A binder for this site on the DUF1330 domain-containing protein has to cover a hydrophobic patch spread across helix and strand, while accommodating the charged and polar side chains around its rim. All structures and binding effects described here came from computation rather than experiment.

Target sequence: MSANSETKKFYALNMFDVVDLEKYLAYFSRLPEAAPQYGGRMVAFGRFRDNVAGDLAPRQVLFLVEWESEEAFNSFRDDPELADLHPLRESGTASYIWQTFDGSDMSNPADVSLDDVLAVLKP

Starting minibinder, 86 residues: LTEEEYEEQDREEEARFLRILPELKKIFEYYGNLDIVLFFIEQLLGQPLPEEDVEASKGMNADELMAYLRAYYYRALAAKRAARRQ

Backbone model:
Amino acid sequence: MSANSETKKFYALNMFDVVDLEKYLAYFSRLPEAAPQYGGRMVAFGRFRDNVAGDLAPRQVLFLVEWESEEAFNSFRDDPELADLHPLRESGTASYIWQTFDGSDMSNPADVSLDDVLAVLKP
Amino acid sequence: LTEEEYEEQDREEEARFLRILPELKKIFEYYGNLDIVLFFIEQLLGQPLPEEDVEASKGMNADELMAYLRAYYYRALAAKRAARRQ
């Protein structure tokens, strides 16, 4: 079994400000049960430190989720059983950026080939 | 603010703290990540925890961490109330 087939992933970048702590927490606390059912896991959590360069106004929080595929992410997002999560996220936050990327899991760099990286970069 | 208005603010904040603490315990049990928990507590308090309290929190299990944060909250509340009397 080749580990290289498991390195292709779909990343959802979340950056935002918290404006209603309890609503955002209600959303966030549901993710441990909900996201793994669709192959999602949080791979990075951070909070703003400094703006080193760039024109984008900073957001308070960085929250990166790794999904097994775009289809997995779409299934999570569009699940009617999870529909109540979106109002909680939207009302609990401001300046929300939710962007997606084709990518590779770099946890085991020895398993990531140059061909895999170049395939992600192609238009 | 009047003394009565400050006490109302403190009661509302305490109620929020007590509501969020069980949720933070679940989050810590799942992720094992102190920074996520500290983020939420610092959002509630409006300020970061002192470096010494962050260091003291490292290595705690979920029950220990919740007990520590509870004790910290009431110490911080007492200090805030004492500062108002000046």

Two binder helices formed the interface. Helix 1 ran along the target's helical residues from E22 to P32, while helix 2 reached from that surface to F45, R47 and V61 in the target's strands.

## Trial 1: Glutamine at 39

With F to Q at position 39, predicted engagement of the target waned sharply. The phenylalanine on helix 2 had rested against target V18, F45, R47 and V61. Glutamine gave no reliable model of the complex, suggesting that a polar amide could not replace the ring on this largely nonpolar surface.

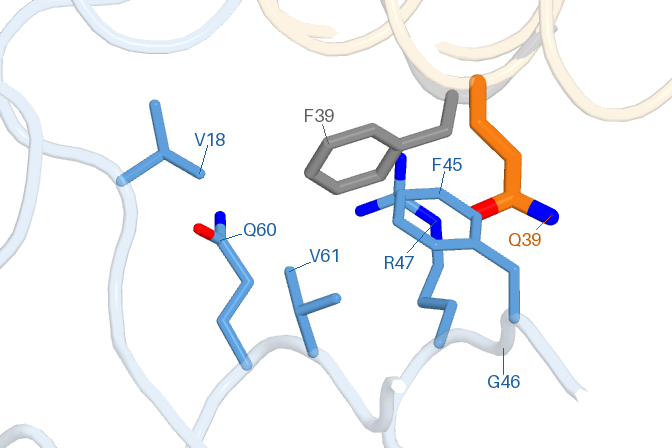
F to Q at position 39, old side chain gray and new orange, with target residues including F45, R47 and V61 in blue. Each close-up shows one of several predicted models, with close polar atoms joined by dashes; the discussion ignores those that don't recur across predictions.

## Trial 2: Threonine at 36, leucine at 39

When the binder carried I to T at position 36 and F to L at position 39, its computed affinity fell steeply. Threonine kept target F28 and F45 but lost M42, while leucine kept target F45 and R47 but lost V18 and V61. Both smaller side chains probably left space unfilled, though their costs could not be separated.

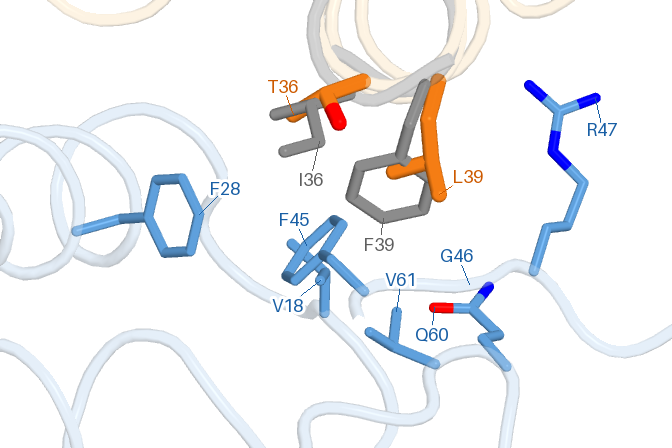
I to T at position 36 and F to L at position 39, near target F28, F45 and R47.

## Trial 3: Leucine at 16, histidine at 44

The variant with R to L at position 16 and L to H at position 44 was expected to bind about as well as the running best. On helix 1, leucine settled against target E22, which arginine had only grazed. On helix 2, histidine preserved the contact with target L21. Neighbouring contacts shifted without evident net benefit.

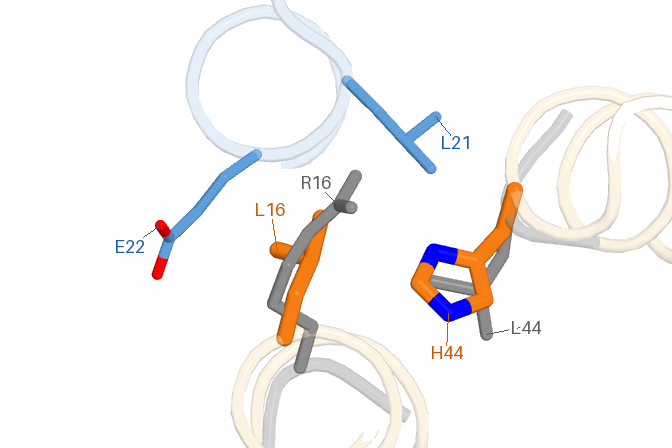
R to L at position 16 and L to H at position 44, beside target L21 and E22.

## Trial 4: Serine at 39

For F to S at position 39, predicted affinity came out far behind the running best. The binder could no longer be placed with confidence. Serine was presumably too small and polar to cover the target strands as the ring had.

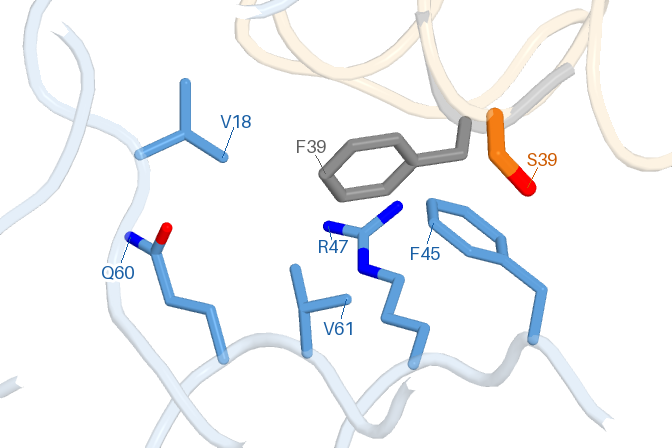
F to S at position 39, with target V18, F45, R47 and V61.

## Trial 5: Lysine at 19

With R to K at position 19 in place, the target was predicted to be engaged about as well as before. Arginine on helix 1 had formed a salt bridge with target E22, whereas lysine scarcely reached it. The bridge apparently contributed little, as often happens when water competes for the charges.

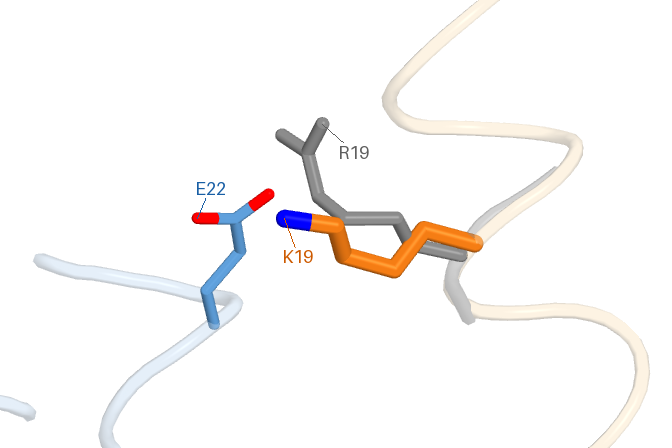
R to K at position 19, opposite target E22.

## Trial 6: Phenylalanine at 30

After Y to F at position 30, the modelled grip neither tightened nor loosened appreciably. Either ring on helix 1 lay against target P32, so the hydroxyl seemed dispensable.

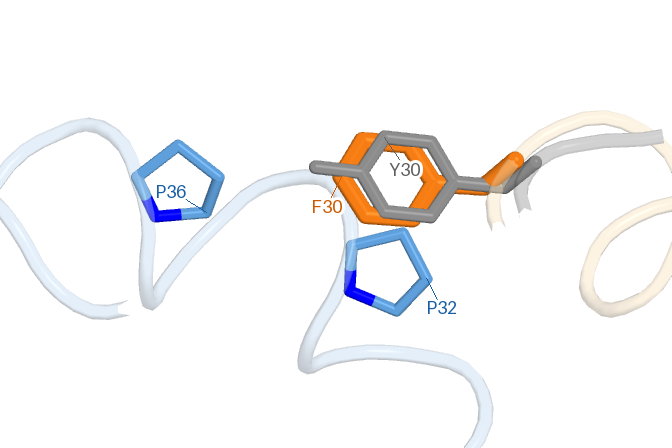
Y to F at position 30, near target P32 and P36.

## Trial 7: Phenylalanine at 31

Predicted engagement waned with Y to F at position 31. This helix 1 ring still met target F28, P32 and M42, so lost packing did not explain the result. The hydroxyl appeared to matter, although no partner for it was identified.

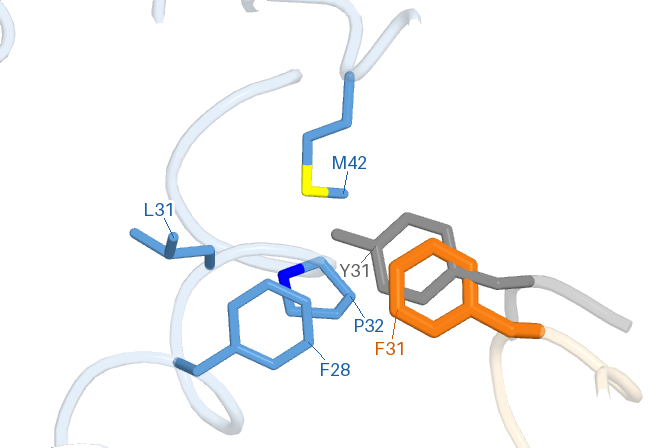
Y to F at position 31, among target F28, L31, P32 and M42.

## Trial 8: Asparagine at 39

When the binder carried F to N at position 39, its predicted affinity dropped heavily. As with glutamine and serine, no dependable bound arrangement emerged, reinforcing the inference that the surface around target F45 and V61 needed a large hydrophobic partner.

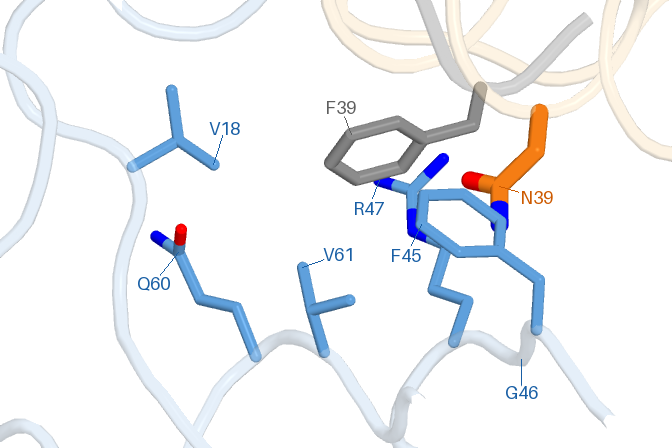
F to N at position 39, facing target V18, F45, R47 and V61.

## Trial 9: Phenylalanine at 31, glutamate at 35

Combining Y to F at position 31 with D to E at position 35 was expected to give weaker binding than the running best. The ring kept its partners, but glutamate on helix 2 made no lasting contact where aspartate had brushed target F45 and R47. The mutation at 31 had already been unfavorable alone, leaving glutamate's share uncertain.

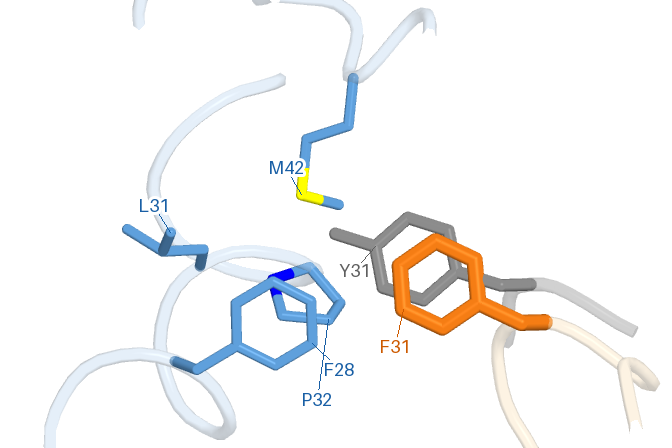
Y to F at position 31, beside target F28, P32 and M42.

## Trial 10: Tyrosine at 23

For E to Y at position 23, computed affinity came out ahead of the running best, until then the starting design. Glutamate on helix 1 had touched target L25 and hydrogen-bonded to S29. Tyrosine gave up that bond but lay across target L25, A26 and S29, and the broader coverage probably outweighed the loss. This mutation was carried forward.

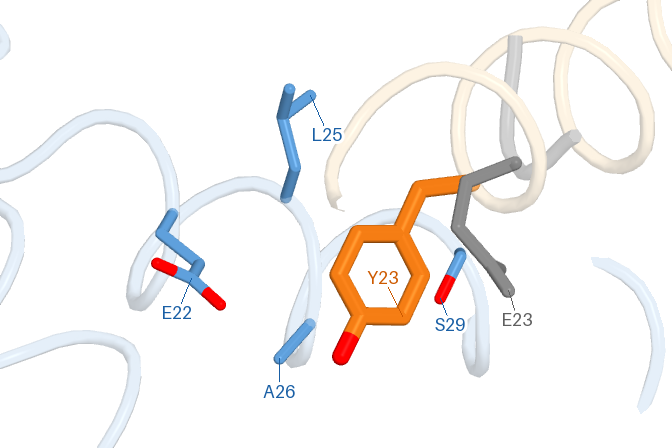
E to Y at position 23, against target L25, A26 and S29.

## Trial 11: Glutamine at 26, methionine at 27

With K to Q at position 26 and I to M at position 27, modelled engagement was worse than for the new running best. Lysine on helix 1 had touched target S29 and formed a salt bridge with E33, while glutamine instead hydrogen-bonded to the S29 backbone. Methionine kept isoleucine's contact with target F28 but traded S29 for L25. Either the lost charge pair or the rearranged packing could have been responsible.

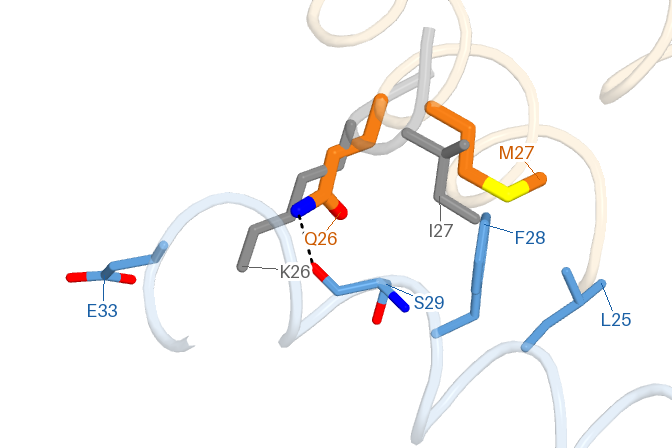
K to Q at position 26 and I to M at position 27, with target L25, F28, S29 and E33.

## Trial 12: Asparagine at 35

The predicted grip loosened with D to N at position 35. Aspartate in the running best leaned on target F45, but asparagine found no steady partner. Since the two are similar in size, a suitably placed negative charge near target R47 may have been what counted.

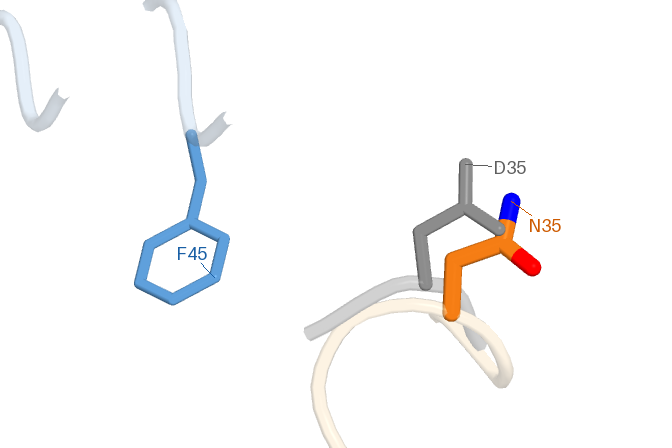
D to N at position 35, near target F45.

## Trial 13: Leucine at 19

With R to L at position 19, computed engagement persisted essentially unchanged. Arginine's packing and salt bridge with target E22 gave way to a glancing contact. As with lysine, that pairing seemed expendable.

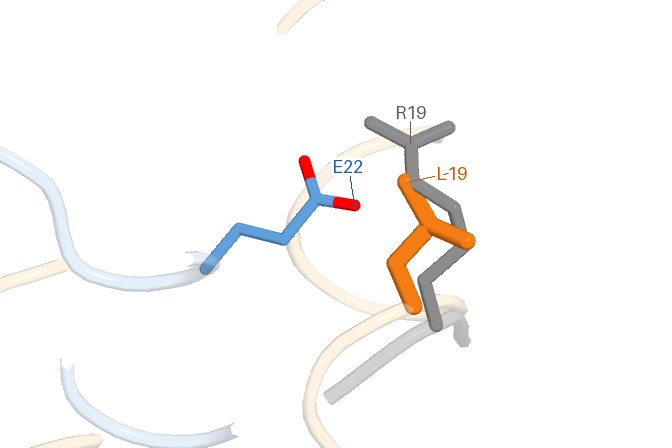
R to L at position 19, beside target E22.

## Trial 14: Phenylalanine at 30, with tyrosine at 23

When the running best carried Y to F at position 30, its predicted affinity held steady. The ring retained target P32 and also reached P36, but that extra contact brought no evident advantage, and the mutation was not kept.

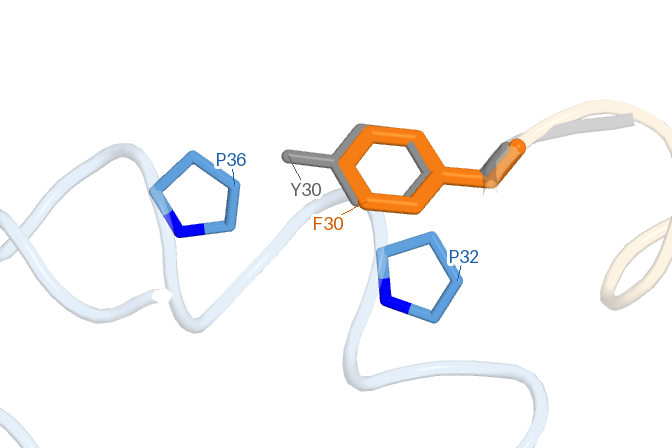
Y to F at position 30, alongside target P32 and P36.

## Trial 15: Glycine at 30, methionine at 36

The variant with Y to G at position 30 and I to M at position 36 was expected to bind more strongly than the running best. Glycine nearly abandoned target P32, while methionine met target F28 and F45 just as isoleucine had, so the contacts offered no clear explanation. Flexible, unbranched methionine may have fitted those rings better, but neither mutation was tested alone. Both were carried forward.

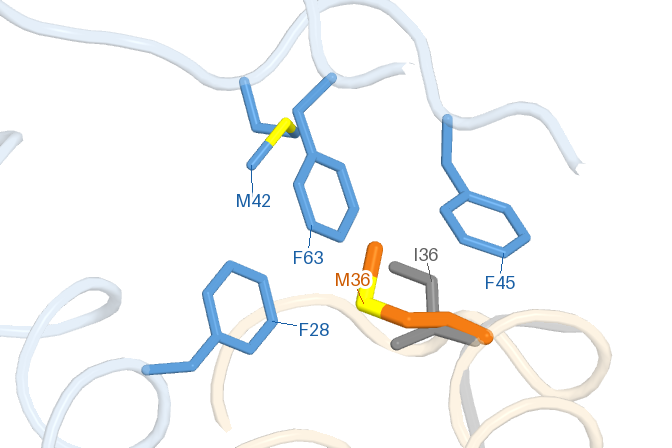
I to M at position 36, among target F28, M42, F45 and F63.

## Trial 16: Methionine at 31

For Y to M at position 31, predicted affinity came out behind the updated running best. Methionine held target P32 and M42 but lost F28. Because phenylalanine had also fallen short, both the ring and its hydroxyl probably contributed.

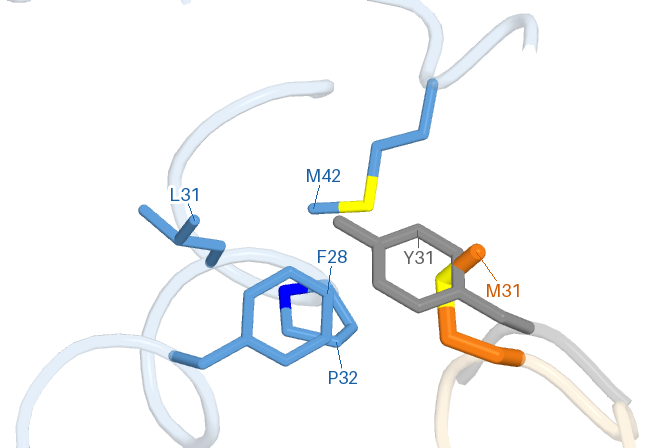
Y to M at position 31, with target F28, P32 and M42.

## Trial 17: Histidine at 23

With Y to H at position 23 in place, modelled engagement roughly matched the running best. Histidine covered the same target residues, L25, A26 and S29, and added a hydrogen bond to S29. Either flat ring apparently suited this surface, and tyrosine stayed.

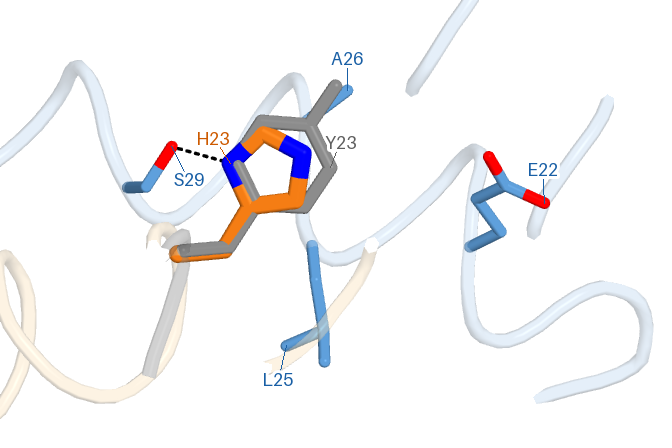
Y to H at position 23, over target L25, A26 and S29.

## What this target wants from a binder

The best design came from trial 15 and was predicted to bind far better than the start. It combined E to Y at position 23, Y to G at position 30 and I to M at position 36.

Final sequence: LTEEEYEEQDREEEARFLRILPYLKKIFEGYGNLDMVLFFIEQLLGQPLPEEDVEASKGMNADELMAYLRAYYYRALAAKRAARRQ

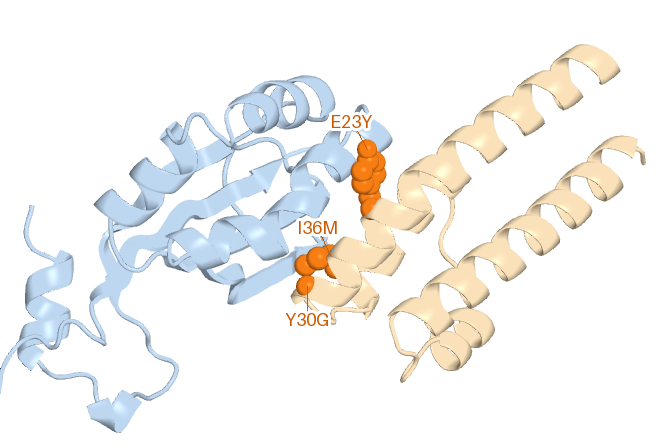
The final complex, with the target pale blue, the binder pale orange and side chains that differ from the start as orange spheres.

On binder helix 2, the predictions favored a large hydrophobic ring, F39, against the target's strands, and a short acid, D35, which formed a salt bridge with target R47 in the final model. On helix 1, they favored tyrosine at 31 and tyrosine or histidine at 23. Binder M36, against target F28 and F45, was favored together with G30. Binder F40 covered target L21, Y24, L25 and F28, but was never varied.

Binder positions 19 and 30 tolerated change, as did 16 and 44 when mutated together. The predictions argued most strongly against polar residues at 39 and against shrinking 36 and 39 together. They also disfavored phenylalanine or methionine at 31, asparagine at 35, and glutamine at 26 paired with methionine at 27.